Side-chain substitutions in a minibinder against a Streptomyces acyl carrier protein

The target is an acyl carrier protein from Streptomyces.

Target sequence: MTDTTTALDAALVPDVIGKLVHCLAPAKRDITPTTRFISDLAYHSLAMAELGYIVEDLFELDALPYEQTMGLETVQDIVELIQKHLEAGEGTMPTAEQVQMALAPHGGDWPLAG

Starting minibinder sequence: SGPISRDMKRVFREIARAYPDELVDRIKNRADELIDQLKEAGQAGDEVKFHKVLRKIVKAWQLFKARVAELQ

All structures and binding outcomes described here are computed, and no affinity measurement supports them.

Round 1 applies Lys52→Arg/Leu63→Val to the binder's third helix, and the pair is favored by the calculation. The starting design has no reliably modelled position on the target, whereas the variant settles with Arg52 against target Asp62 and Val63 against target Ala49 and Tyr66. A positive side chain near an acid and a compact hydrophobe beside nonpolar groups are both plausible matches, but this round cannot apportion the credit. The variant becomes the current lead.

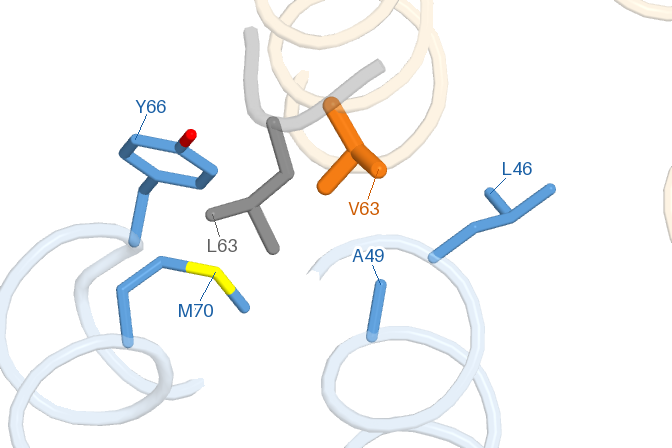
Binder Leu63→Val near target Leu46, Ala49, Tyr66 and Met70, with the old side chain in gray, the new one in orange and target residues in blue. Here and below, any dashes link polar atoms that lie close in one sampled model; only those that persist from model to model count as bonds in the text.

Round 2 tests Ala60→Ser, also in the third helix, and the predicted effect is neutral. Neither residue makes a persistent contact with the target, so the added hydroxyl has no evident partner. The current lead keeps Ala60.

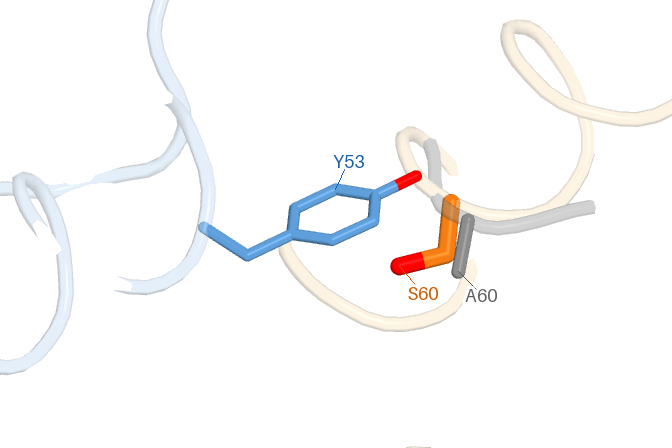
Binder Ala60→Ser beside target Tyr53.

In round 3, Lys56→Gly/Lys59→Asn is strongly disfavored by the calculation. In the current lead, these third-helix lysines reach an acidic stretch of the target. Lys56 forms a salt bridge with target Asp57, hydrogen-bonds to the Leu61 backbone and rests against Ala63. Lys59 pairs with target Glu56, lies along Leu64, and hydrogen-bonds to that residue's backbone and to Thr69. The variant cannot be placed with confidence. Removing both long, positive side chains probably costs too much attraction, although their separate shares are unknown. Both lysines stay.

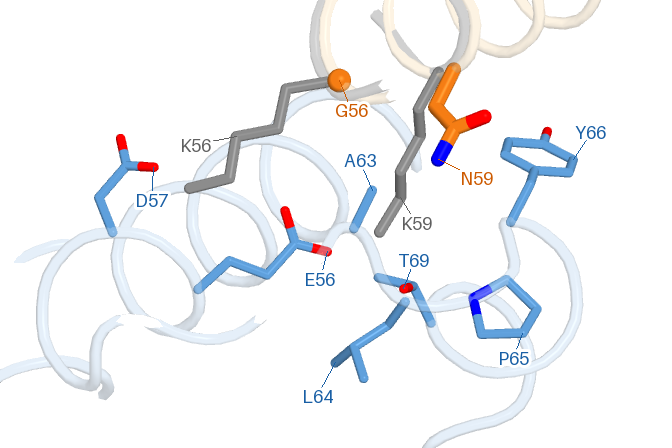
Binder Lys56→Gly/Lys59→Asn, with the variant overlaid on the earlier design's pose, near target Glu56, Asp57, Ala63, Leu64 and Thr69.

Round 4 introduces Ile27→Leu in the second helix, with a positive predicted effect. Ile27 touches only target Leu46, while Leu27 also reaches Glu50 and Tyr53. Leucine branches farther from the backbone, which may let it cover more of this target helix. The gain comes even though binder Arg67 loses its hydrogen bond and packing with target Ser45. Leu27 enters the current lead.

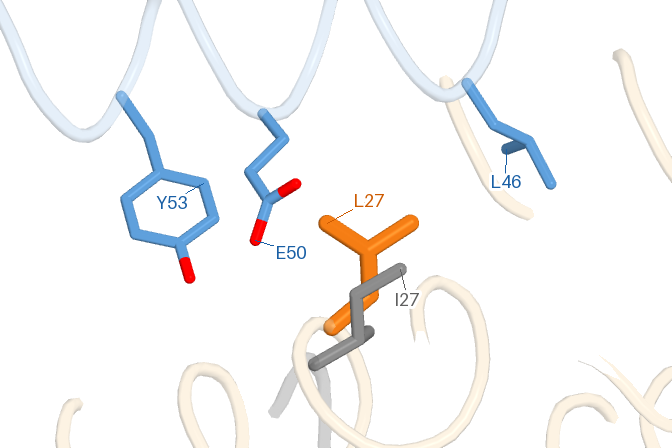
Binder Ile27→Leu with target Leu46, Glu50 and Tyr53.

For Lys59→Tyr, in round 5, the predicted effect is strongly negative. The lysine's contacts with target Glu56, Leu64 and Thr69 give way to a model with no dependable binding arrangement. A large, rigid phenol may fit poorly where a slender, flexible chain lies between the target's helix and loop. The substitution is dropped.

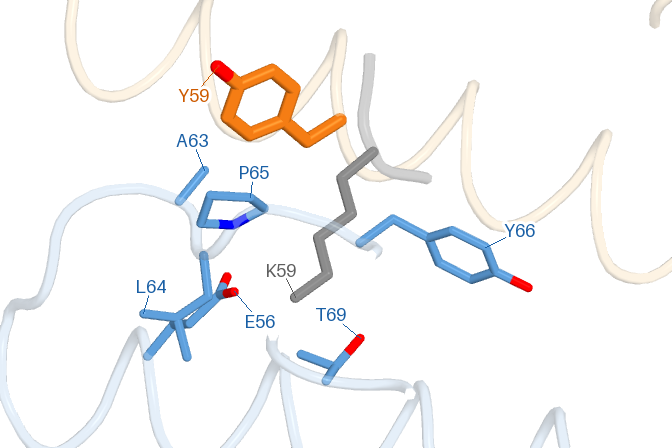
Binder Lys59→Tyr among target Glu56, Ala63, Leu64, Tyr66 and Thr69.

Round 6 makes Leu23→Ile in the second helix, and the calculation shows no clear preference. Isoleucine preserves the packing with target Leu46 and Glu50 and adds Ala47. Elsewhere, binder Arg67 regains target Ser45 and hydrogen-bonds to Tyr66, while binder Lys56 loses touch with target Ala63. Either hydrophobe appears to fill the site adequately, and Leu23 is retained.

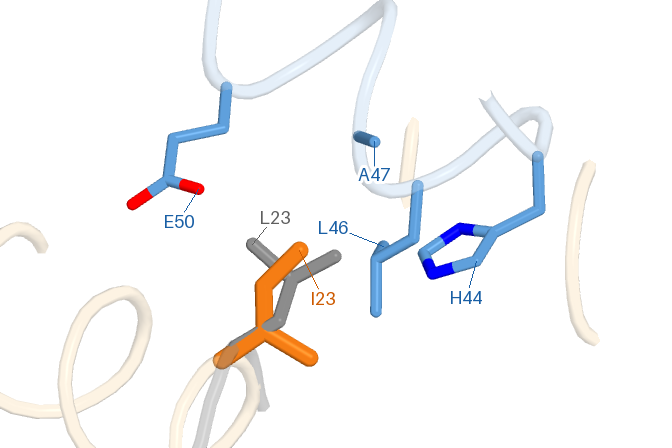
Binder Leu23→Ile with target His44, Leu46, Ala47 and Glu50.

Arg52→Tyr, the substitution in round 7, is disfavored by the calculation. The binder adopts a different pose, in which position 52 leaves target Asp62. The tyrosine instead lies against target Met48, Ala49, Tyr66, Thr69 and Met70 and hydrogen-bonds to Thr69. The ring may prefer this less polar patch, but richer contacts at one residue do not make the relocated complex a better one. The current lead keeps Arg52.

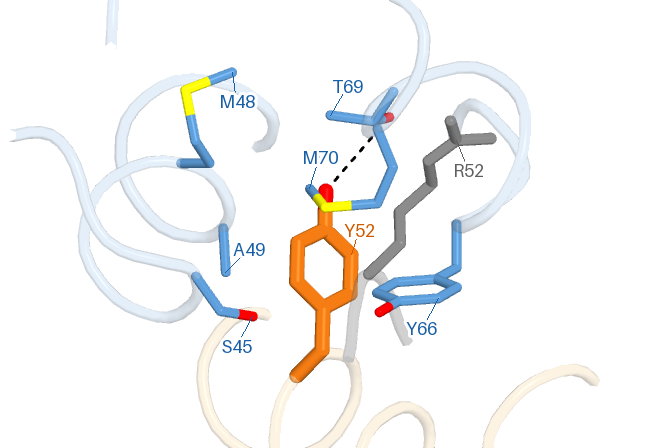
Binder Arg52→Tyr, with the old binder overlaid on the new pose, near target Met48, Ala49, Tyr66, Thr69 and Met70.

Round 8 combines Ile15→Leu/Ala60→Ser, and the predicted effect is positive. Position 15, in the first helix, has no lasting target contact before or after, and Ser60 only grazes target Tyr53. Binder Phe64 gains contact with Tyr53, and Arg67 gains a hydrogen bond to target Ser45. Lost are the hydrogen bond from binder Lys59 to target Thr69 and the packing of Val63 on target Ala49 and of Arg67 on target Leu46. These exchanges offer no clear explanation. Ser60 alone was neutral in an earlier background, which hints at a role for Leu15, but Leu15 is not tested alone. Both substitutions are carried forward.

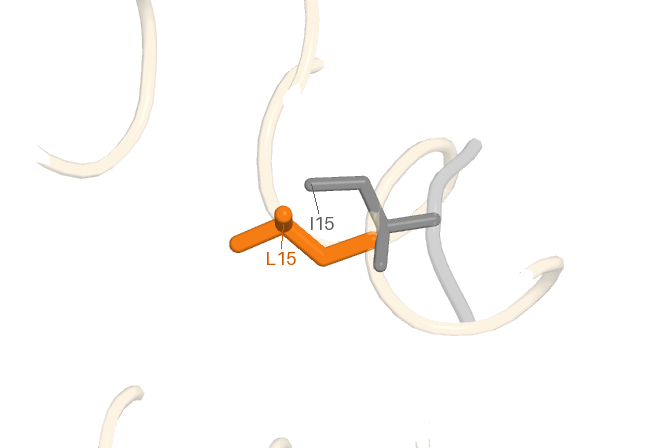
Binder Ile15→Leu, with no target residue close enough to be drawn.

In round 9, Lys49→Arg leaves the prediction essentially unchanged. This third-helix position holds no stable contact with the target in either form, and the exchange preserves its charge. Lys49 remains.

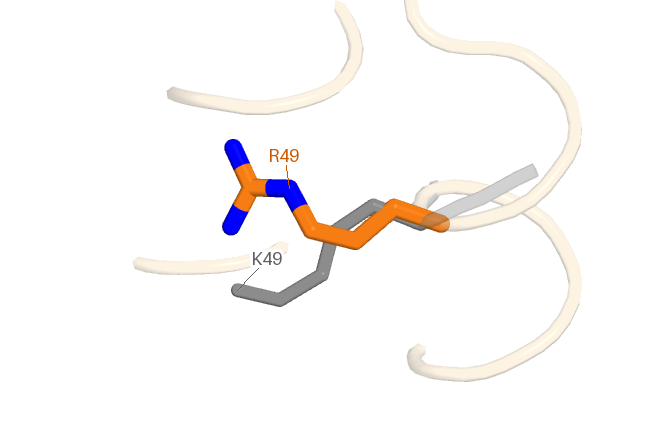
Binder Lys49→Arg, with no target residue near enough to appear.

Round 10 tests Tyr19→Asp/Arg67→Lys, which the calculation strongly disfavors. In the current lead, the loop residue Tyr19 sits against target His44 and Leu46, while Arg67 in the third helix rests on target Ser45 and hydrogen-bonds to both Ser45 and Tyr66. No well-defined complex emerges for the variant. Aspartate replaces an aromatic surface with a negative charge near an acidic target, and lysine lacks arginine's broad hydrogen-bonding head. Either change could be responsible, and neither is kept.

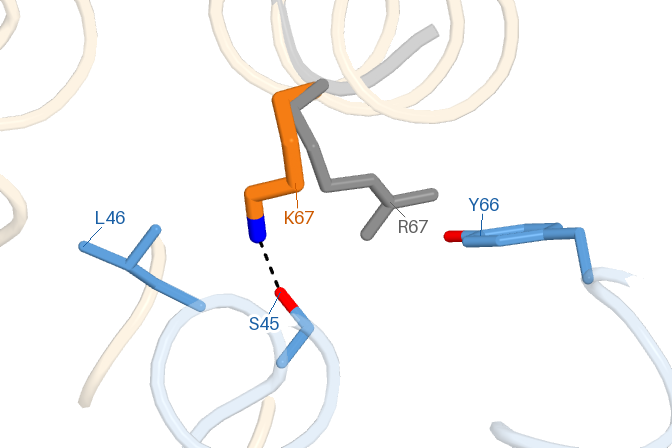
Binder Arg67→Lys with target Ser45, Leu46 and Tyr66.

Round 11 makes Lys59→His, with a negligible predicted effect. Histidine keeps contact with target Ala63 but gives up the Glu56 salt bridge, the Leu64 backbone hydrogen bond and the packing against Leu64 and Tyr66. Meanwhile, binder Arg52 forms a salt bridge with target Asp62, and Ser60 settles against target Tyr53, which may compensate. The lysine's salt bridge is therefore dispensable in this model, and the poor result with tyrosine may owe more to bulk than to lost charge. The current lead retains Lys59.

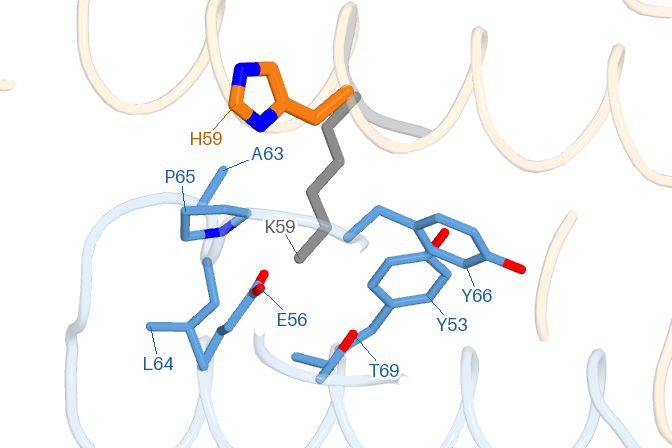
Binder Lys59→His among target Tyr53, Glu56, Ala63, Leu64 and Tyr66.

The predicted effect of Arg52→Met/Arg55→Ile, in round 12, is strongly negative. Both third-helix arginines engage target Asp62, Arg52 by packing and Arg55 through a salt bridge. Met52 makes no sustained contact, and Ile55 merely brushes target Ala63. Binder Ser60 gains contact with target Tyr53, but Lys59 no longer lies against target Leu64. Leaving this acidic loop without either positive partner is a likely cause, though the substitutions are not separated. Both arginines stay.

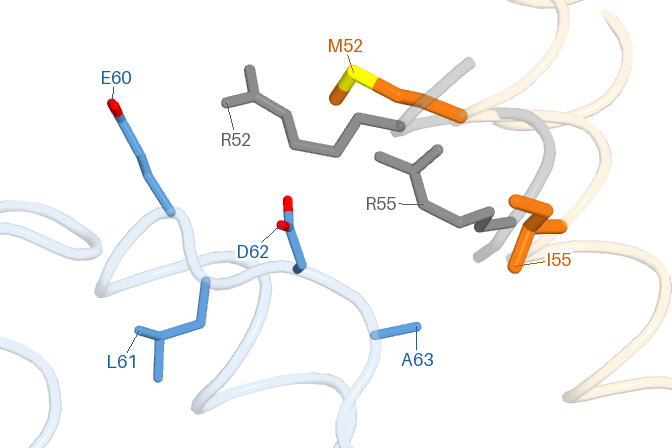
Binder Arg52→Met/Arg55→Ile beside target Glu60, Leu61, Asp62 and Ala63.

Round 13 restores a starting residue with Arg52→Lys, and the calculation rates it about level with the current lead. Lysine still rests against target Asp62 and adds a hydrogen bond to the Glu60 backbone. Either long, basic side chain seems to serve here, which indirectly suggests that Val63 mattered more in round 1. Arg52 is retained.

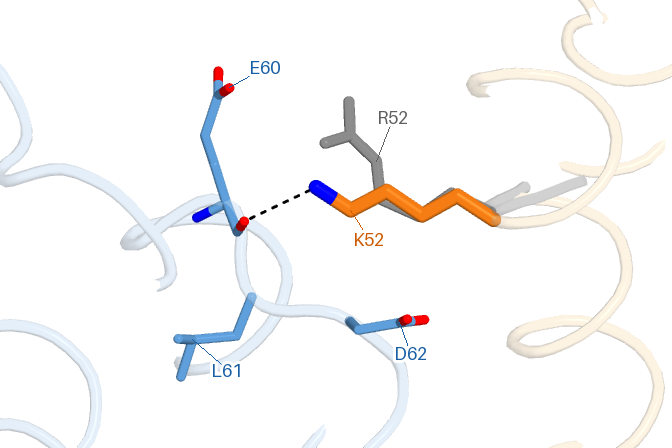
Binder Arg52→Lys beside target Glu60, Leu61 and Asp62.

In round 14, Leu23→Ala is heavily disfavored by the calculation. Leucine covers target Leu46 and Glu50, whereas alanine maintains no contact with the target. Together with the tolerance of isoleucine, this suggests that the site needs hydrophobic volume more than one exact shape. Leu23 stays.

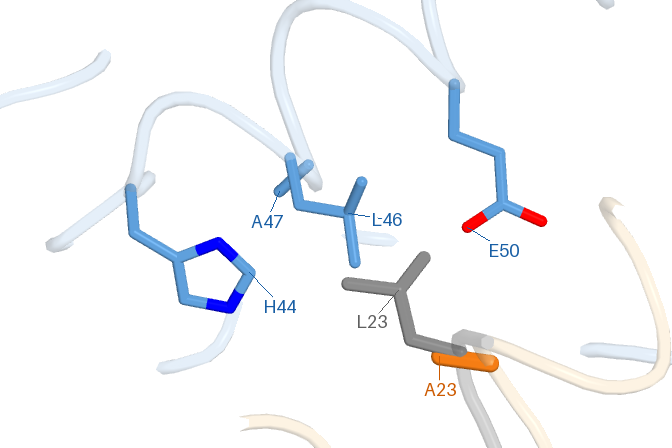
Binder Leu23→Ala with target His44, Leu46, Ala47 and Glu50.

Round 15 reverses a charge in the second helix with Glu33→Arg, and the calculation favors it. Neither side chain touches the target consistently, so direct contacts do not explain the gain. A more positive binder surface may complement the acidic target at longer range. Arg33 joins the current lead.

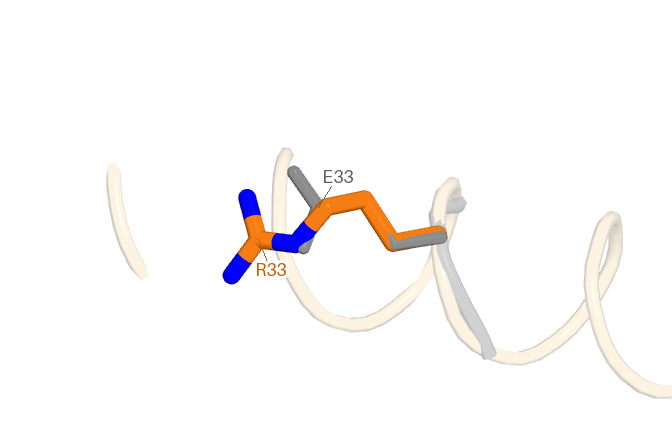
Binder Glu33→Arg, with no target residue within drawing range.

Round 16 introduces Phe64→Gly in the third helix, for a positive predicted effect. Phenylalanine lies against target Leu46 and Tyr53, and glycine contacts neither. The contacts do not account for the improvement, and glycine usually destabilizes a helix. One possibility is that the ring crowds a surface also used by binder Leu27. Gly64 is carried forward.

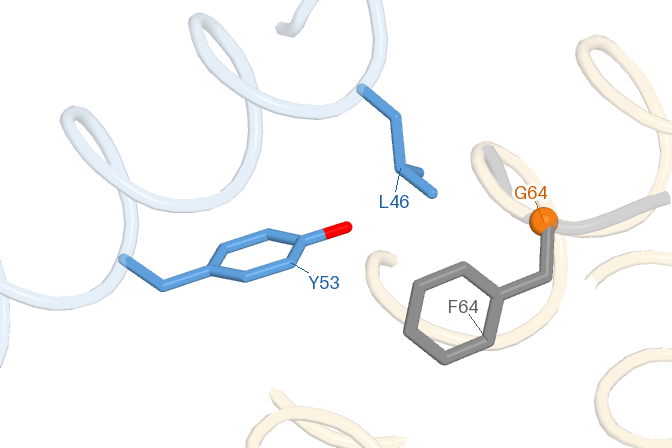
Binder Phe64→Gly near target Leu46 and Tyr53.

In round 17, Arg30→Tyr/Lys59→Glu has a large negative predicted effect. Arg30, in the second helix, lies against target Tyr53 and forms salt bridges with Glu56 and Asp57; tyrosine keeps only the Tyr53 contact. Glu59 still touches target Ala63 but loses the lysine's interactions with Tyr53, Glu56, Leu64 and Tyr66. Binder Lys56 also loses its salt bridge to target Asp57. New contacts from binder Arg33, Arg67 and Glu70, to target Asp57, Leu46 and Ser45 respectively, do not offset this. The pair removes positive charge and places an acid near target Glu56, probably spoiling the electrostatic match. It is not adopted.

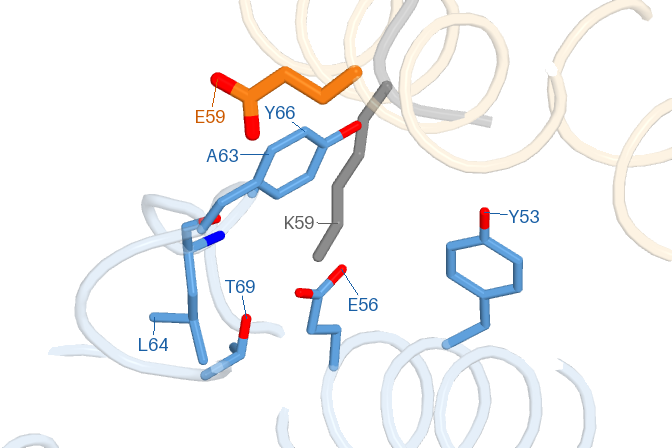
Binder Lys59→Glu among target Tyr53, Glu56, Ala63, Leu64 and Tyr66.

Leu15→Thr, tested in round 18, is strongly disfavored by the calculation. In the current lead, Leu15 has only a glancing contact with target Leu46, and threonine loses it. So small a loss hardly explains the outcome. A smaller, polar residue may instead weaken the packing that holds the binder's helices in place. Leu15 is kept.

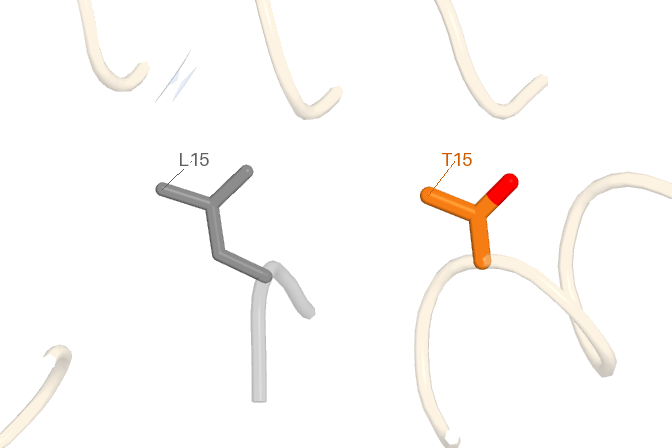
Binder Leu15→Thr, with the old binder overlaid on the new pose and no target residue close enough to be drawn.

Round 19 tests Arg30→Tyr alone, and the predicted effect is negative. Tyrosine again preserves contact with target Tyr53 while forfeiting the salt bridges to Glu56 and Asp57, and binder Lys56 again loses its bridge to Asp57. Aromatic packing apparently cannot replace the arginine's charge. The penalty is smaller than in round 17, suggesting that Glu59 adds a cost of its own there. Arg30 remains.

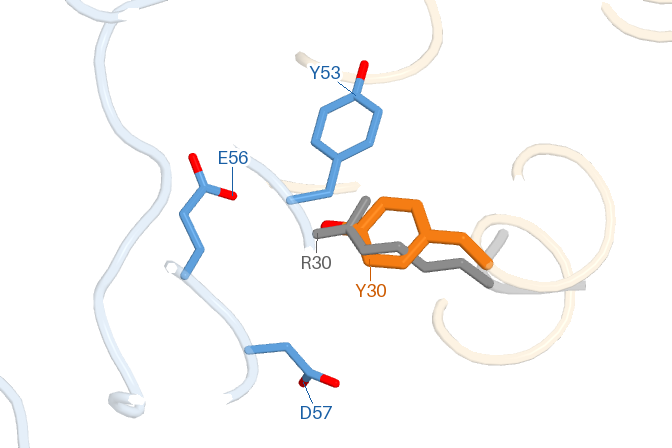
Binder Arg30→Tyr with target Tyr53, Glu56 and Asp57.

The best design overall is the lead established in round 16, carrying Ile15→Leu/Ile27→Leu/Glu33→Arg/Lys52→Arg/Ala60→Ser/Leu63→Val/Phe64→Gly. The calculation strongly favors it over the starting design and models its interface with confidence.

Final minibinder sequence: SGPISRDMKRVFRELARAYPDELVDRLKNRADRLIDQLKEAGQAGDEVKFHRVLRKIVKSWQVGKARVAELQ

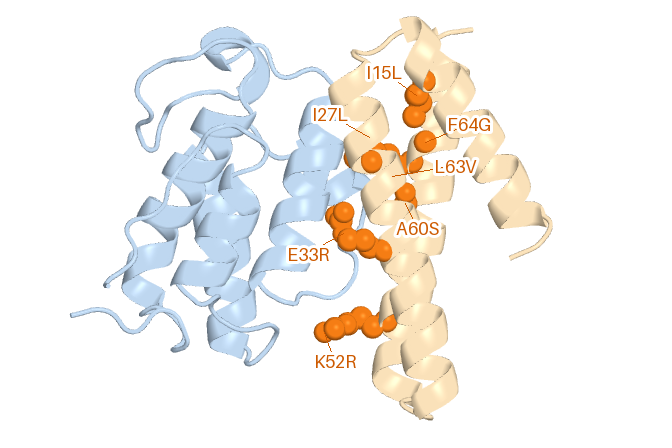
The whole final complex, with the target in pale blue, the binder in pale orange and side chains that differ from the start as orange spheres.

The predictions favor a binder that combines hydrophobic coverage of target Leu46, Tyr53 and Tyr66 with positive charge facing the target's acids. Binder position 23 needs a substantial aliphatic side chain, either leucine or isoleucine, and position 27 does better with leucine. Binder Tyr19 covers target His44 and Leu46, Val63 meets target Tyr66, and Arg67 hydrogen-bonds to target Ser45 and Tyr66, although these three are examined only in paired substitutions. Leucine is preferred to threonine at binder position 15, and glycine to phenylalanine at 64.

On the charged side, binder Arg30, Lys56 and Lys59 address target Glu56 and Asp57, while Arg52 and Arg55 address target Asp62. Binder Arg26, never varied, pairs with target Glu50 and touches His106. Position 52 accepts lysine, position 59 tolerates histidine, and arginine is favored over glutamate at 33. The predictions argue against tyrosine at binder positions 30, 52 or 59, an acid at 59, small residues at 15 or 23, and removing the basic pairs at 52 and 55 or at 56 and 59.